# Reading a minibinder interface on a PORR domain protein

The starting design is a 63-residue minibinder whose two helices lie against a PORR domain-containing protein from Arundo donax, possibly just one domain of it.

Target: MFKAALWAVWCMGPDNISAKLDFLKTTFGCSEAEMALVVSKAPQILRISEGKLSRTVKYLTVELGLKPQYIAYRPALLSYSMQRRLMPRHYVIKVLKAKGLVKEDIDFYNVVCSTEKRFKVKFLDRYKESVPGLADSYVTACSGQMPHEIQL

Starting design: SAILYYALGIALRGVAAYKDLIEFYEELEFPNEEDRQELEQYKIWLKESQDAAKALREQIAAQ

The predicted pose of the binder on its target:
């Protein structure tokens, strides 16, 4: 039933769907039933290449220290641009943690999925007096450049 | 049938996801060529998901 529904919606070949599902099951270490739930939450991940999925999962697990189960429960994380969203917001949170301005256990998913306006208010405007230049560094990071002014 | 409703749910979640991705890329201040290609791809996939949802609703209504 589940695979047949995916075939009807995406017009993807059954071998392509099966290969992607096997890749995701291996990546998250989950059952077929658990993977059906992951895909139902964020079906757009089926169209992301395995290479891009691997790079994003590696970044989230290695650089951010997120567990595979955390990502599996929040699979939309894999849809966000690494360069335009994940890395810039991770950089801001890292700076704020280093200065003791946010909790070490802040929930990264909530940080990433906030609108640009809400993120700027909550994490940039709020701390503009404490961390001068953070907003400019965020804009630089969003362009794909390393912000040198606020390195730890 | 149960499979048609399940497929419709998947199509509708795809619609919502692609609308969010399109909004994200349309709001980029200085999009490069890769960003513009991503945006165009998401518009195509949005259209596909919307068409799938419409077709599935029609099949459900015909039962």

Binder helix 1 runs from a hydrophobic patch around the target's Ala5, Val9 and Pro43, past Gln44, to Arg84 and Arg85. Helix 2 offers acidic side chains to the target's Arg47, Lys52 and Arg84. All structures and binding effects here are computed and, however believable, have not been measured. Each variant is made from and compared with the template, the best design so far.

## 1. I10W

What happens when binder Ile10, in helix 1, becomes tryptophan?

I10W is predicted to weaken binding greatly. Isoleucine nestles against the target's Leu6, Val9 and Pro43, whereas the variant cannot be placed reliably on the target. The bulky indole probably overfills this space.

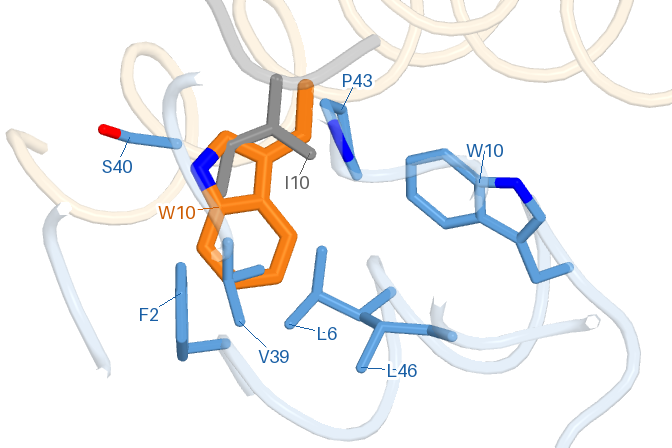
I10W near target Leu6, Trp10 and Pro43, with the old side chain gray, the new one orange and target residues blue. Throughout, dashed lines are the polar contacts of just the one model drawn; some don't hold up in repeat predictions, and the text doesn't count them.

## 2. A17V

How does valine compare with alanine at binder position 17?

The variant is predicted to bind worse. Both side chains touch the target's Gln44, but binder Ala11 loses contact with target Val9. A branched side chain may nudge helix 1 out of place.

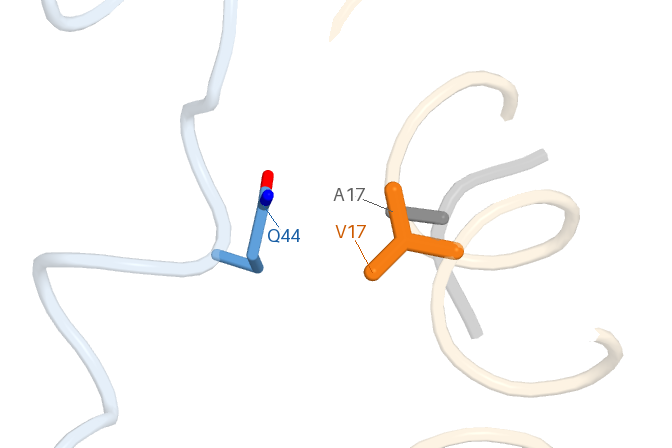
A17V beside target Gln44.

## 3. S49D

What does aspartate do in place of binder Ser49, in helix 2?

S49D is predicted to strengthen binding and becomes the template. Serine only grazes the target's Trp10, while aspartate hydrogen-bonds to it and forms a salt bridge with target Arg47. Binder Tyr18 also gains packing and a hydrogen bond with Arg47. This network apparently outweighs the lost salt bridge between binder Glu38 and target Lys52.

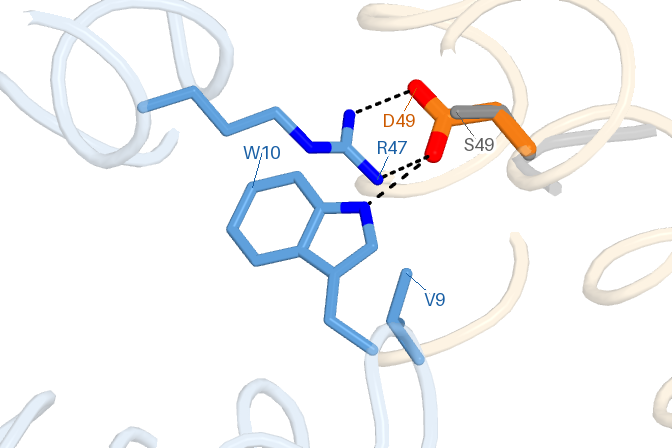
S49D with target Val9, Trp10 and Arg47.

## 4. D35R

What follows from reversing the charge of binder Asp35?

The mutation is predicted to be strongly deleterious. Aspartate forms a salt bridge with the target's Arg84, and with arginine no dependable binding arrangement emerges. Trading attraction for repulsion is a likely cause.

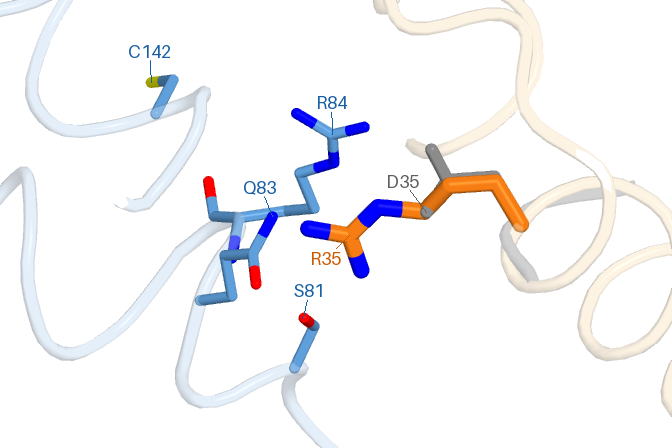
D35R, overlaid on the template's pose, near target Ser81, Gln83 and Arg84.

## 5. G14L

How does leucine fare in place of binder Gly14, in helix 1?

G14L is predicted to be beneficial, so the template is now G14L/S49D. Glycine hardly reaches the target's Pro43, but leucine packs against Trp10, Pro43 and Gln44. It probably fills a hollow, and leucine also favors a helix more than glycine does. The gain comes despite lost contacts from binder Ile3, Leu21 and Glu48 to target Met1, Ser79 and Arg47, respectively.

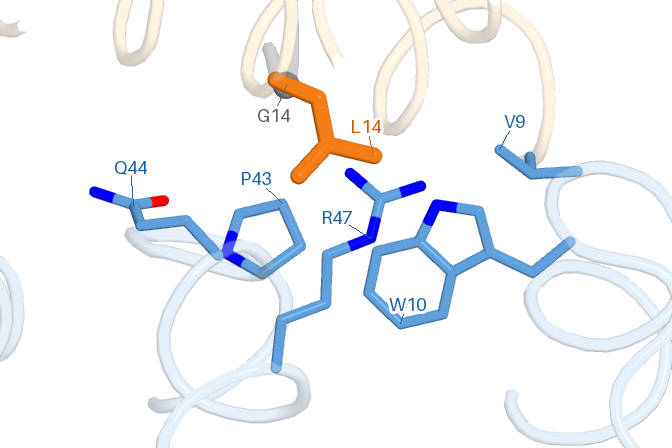
G14L among target Trp10, Pro43 and Gln44.

## 6. R13H

What is the effect of exchanging binder Arg13 for histidine?

Binding is predicted to weaken. Histidine still rests on the target's Lys41 and Pro43, but its backbone hydrogen bond goes to Lys41 instead of Ser40. Binder Tyr6 also loses its hydrogen bond to Ser40. Arginine's reach may be what sustains both links to that residue.

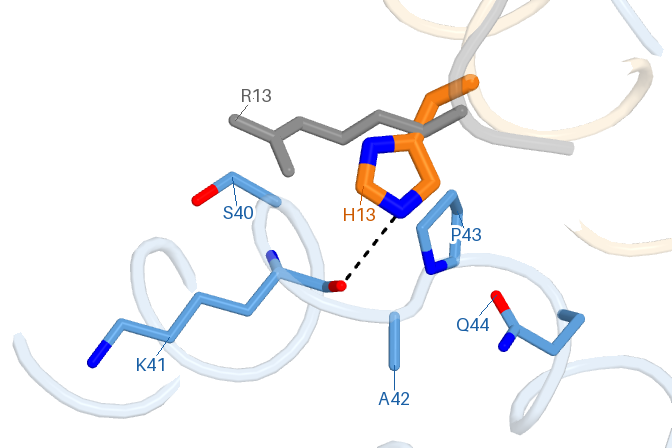
R13H with target Ser40, Lys41 and Pro43.

## 7. W45Y

How does tyrosine compare with binder Trp45, in helix 2?

W45Y is predicted to be neutral, and the template stands. Either ring lies against the target's Arg47. Aromatic faces pair well with arginine's flat, charged end, and the smaller ring seems sufficient.

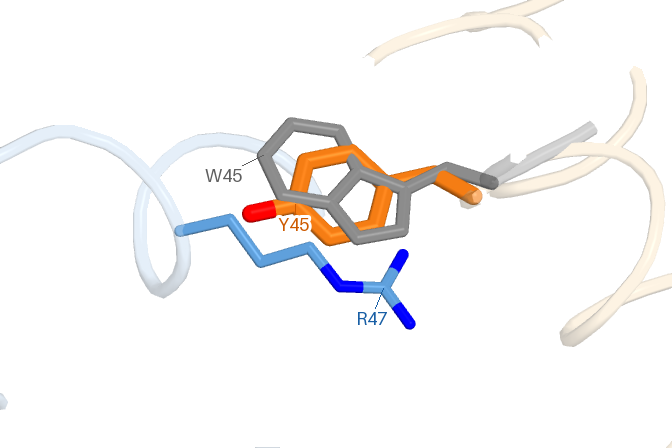
W45Y beside target Arg47.

## 8. Y25R

What does arginine do at binder Tyr25, late in helix 1?

The variant is predicted to bind about as well as the template and is not kept. Tyrosine merely brushes the target's Ser81, and arginine brushes Ser81 and Arg84. This position seems too peripheral for the swap to matter.

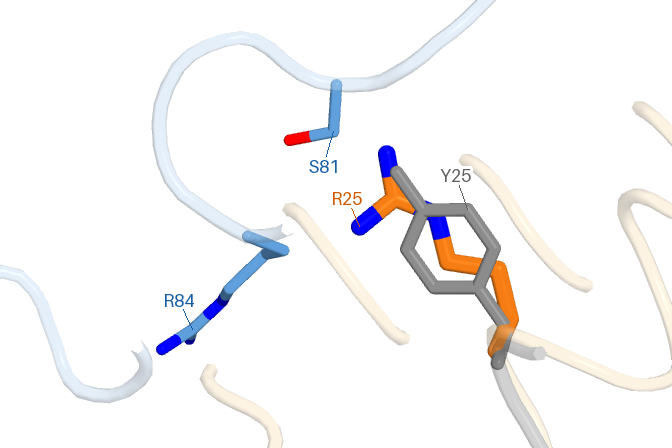
Y25R near target Ser81 and Arg84.

## 9. F24R

What about arginine at the neighboring binder Phe24?

Predicted binding is essentially unchanged, as is the template. Phenylalanine lies on the target's Arg84 and Arg85. Arginine instead packs against Tyr80 and hydrogen-bonds to the Cys113 backbone, but brings its positive charge near Arg85. Binder Glu27 meanwhile gains a salt bridge with Arg85, so gains and losses may cancel.

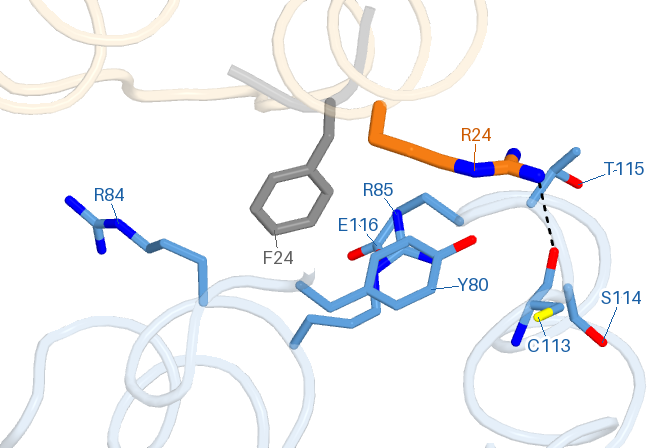
F24R with target Tyr80, Arg84, Arg85 and Cys113.

## 10. D49P

What happens when binder Asp49 becomes proline?

D49P is predicted to be deleterious. Aspartate's bonds to the target's Trp10 and Arg47 vanish, proline makes no lasting contact, and binder Tyr18 lets go of Arg47. Binder Glu48 regains a salt bridge with Arg47, apparently too little compensation. Proline may also distort helix 2.

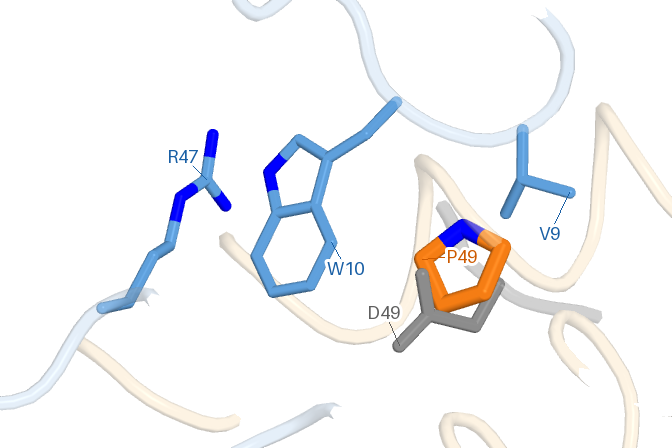
D49P near target Trp10 and Arg47.

## 11. A52K

How does lysine fare at binder Ala52, further along helix 2?

The predicted effect is neutral, so alanine stays. Alanine only skims the target's Val9, whereas lysine packs against it and hydrogen-bonds to the Ala8 backbone. However, binder Asp49 loses its hydrogen bond to target Trp10, which may offset the new contacts.

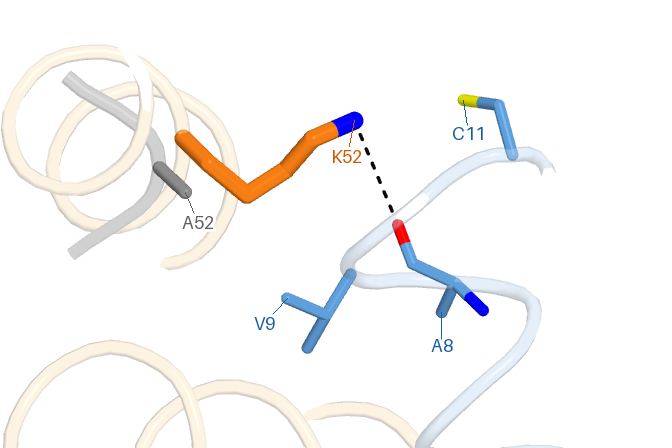
A52K with target Ala8 and Val9.

## 12. D35Q

What does uncharged glutamine do in place of binder Asp35?

This variant is predicted to bind far worse. The salt bridge to the target's Arg84 gives way to a hydrogen bond. Since glutamine and arginine both fare so poorly, the negative charge probably matters, though aspartate's short length may count too.

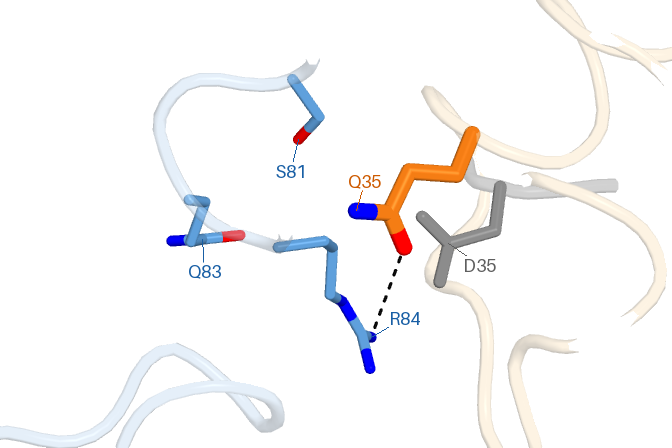
D35Q near target Ser81, Gln83 and Arg84.

## 13. W45E

What comes of replacing binder Trp45 with glutamate?

W45E is predicted to weaken binding. Glutamate keeps contact with the target's Arg47 and adds a salt bridge, but binder Asp49 loses its hydrogen bond to target Trp10. Given that tyrosine is tolerated, an aromatic face seems more useful here than another acid close to Asp49.

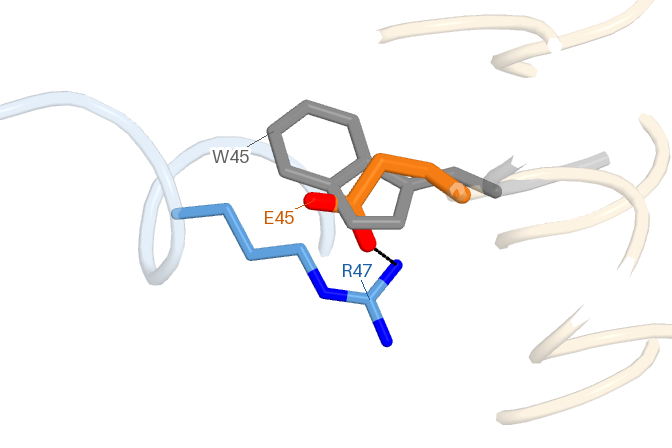
W45E beside target Arg47.

## 14. L21E

How does glutamate compare with binder Leu21, in helix 1?

The mutation is predicted to be neutral and is not carried forward. In the template, leucine makes only glancing contact with the target's Ser79 and Tyr80. Glutamate does likewise and grazes Arg85 without forming a salt bridge, so little seems gained or lost.

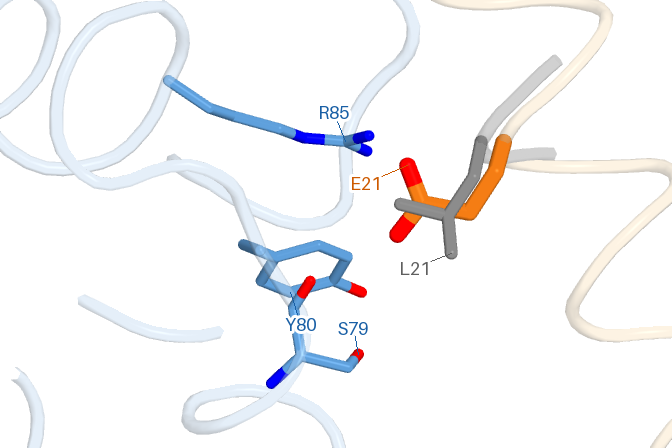
L21E near target Ser79, Tyr80 and Arg85.

## 15. A17I

What is the effect of isoleucine at binder Ala17?

A17I is predicted to bind worse than the template. Like alanine, isoleucine touches the target's Gln44, so the contacts offer no explanation. Both valine and isoleucine branch next to the backbone, a shape that may crowd this spot or suit the helix less well.

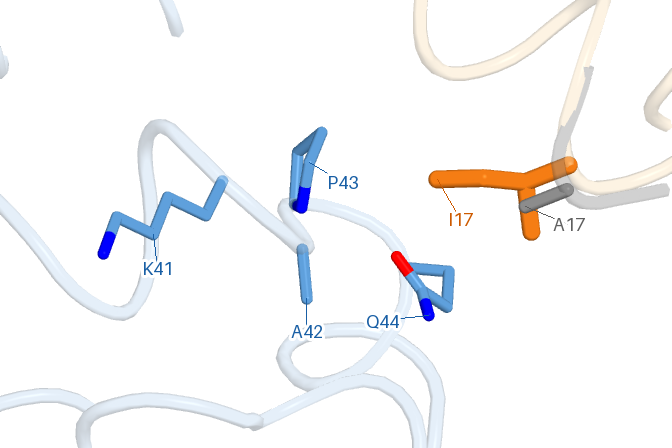
A17I near target Pro43 and Gln44.

## 16. D49H

How does histidine fare in place of binder Asp49?

Binding is predicted to stay about the same, and aspartate remains. Histidine packs against the target's Trp10 and hydrogen-bonds to Arg47, replacing aspartate's hydrogen bond and salt bridge. Binder Tyr18 loses Arg47, while binder Phe24 and Glu27 pick up target Glu116. Engaging both Trp10 and Arg47, which serine and proline do not, seems more important than charge.

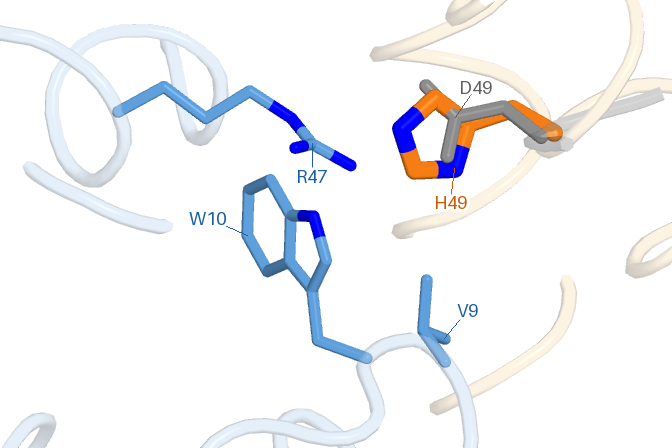
D49H with target Trp10 and Arg47.

## 17. F30N

What does asparagine do at binder Phe30, in the loop between the helices?

F30N is predicted to strengthen binding and joins the template. Phenylalanine scarcely touches the target's Arg84 and asparagine has no stable target contact, so the interface does not account for the gain. Asparagine may simply suit the loop better.

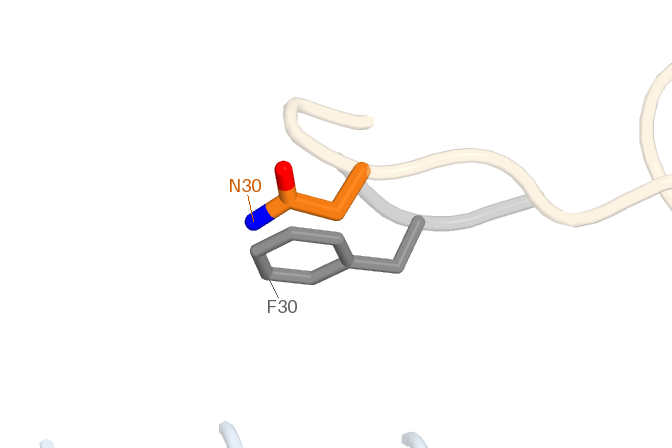
F30N, with no target residue close enough to be drawn.

## What this target wants from a binder

The best design overall is G14L/F30N/S49D. It is predicted to bind far better than the starting design, with a confidently modelled interface.

Final design: SAILYYALGIALRLVAAYKDLIEFYEELENPNEEDRQELEQYKIWLKEDQDAAKALREQIAAQ

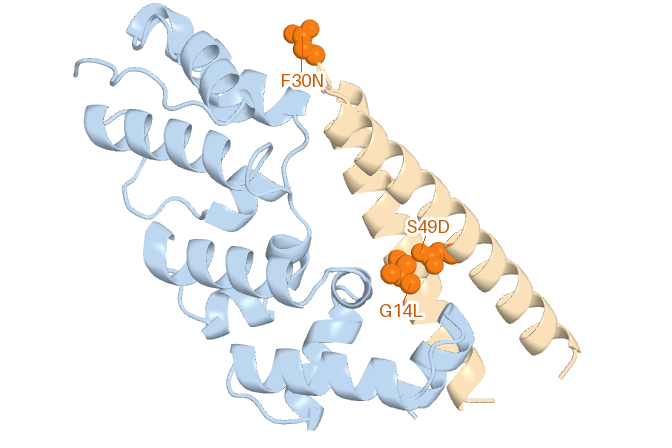
The final complex, with the target pale blue, the binder pale orange and side chains that differ from the start as orange spheres.

On binder helix 1, the predictions favor aliphatic side chains that fit the target's hydrophobic patch: Ile10 against Leu6, Val9 and Pro43, and Leu14 against Trp10, Pro43 and Gln44. Beside them, they favor the long Arg13, which reaches the target's Ser40 backbone, and the small Ala17 facing Gln44.

On helix 2, they favor Asp35 paired with the target's Arg84, tryptophan or tyrosine at 45 against Arg47, and aspartate or histidine at 49 spanning Trp10 and Arg47. Asparagine is preferred to phenylalanine at loop position 30, while binder positions 21, 24, 25 and 52 tolerate the charged residues tried.

The predictions argue most strongly against tryptophan at binder position 10 and arginine or glutamine at 35. They also disfavor histidine at 13, valine or isoleucine at 17, glutamate at 45 and proline at 49.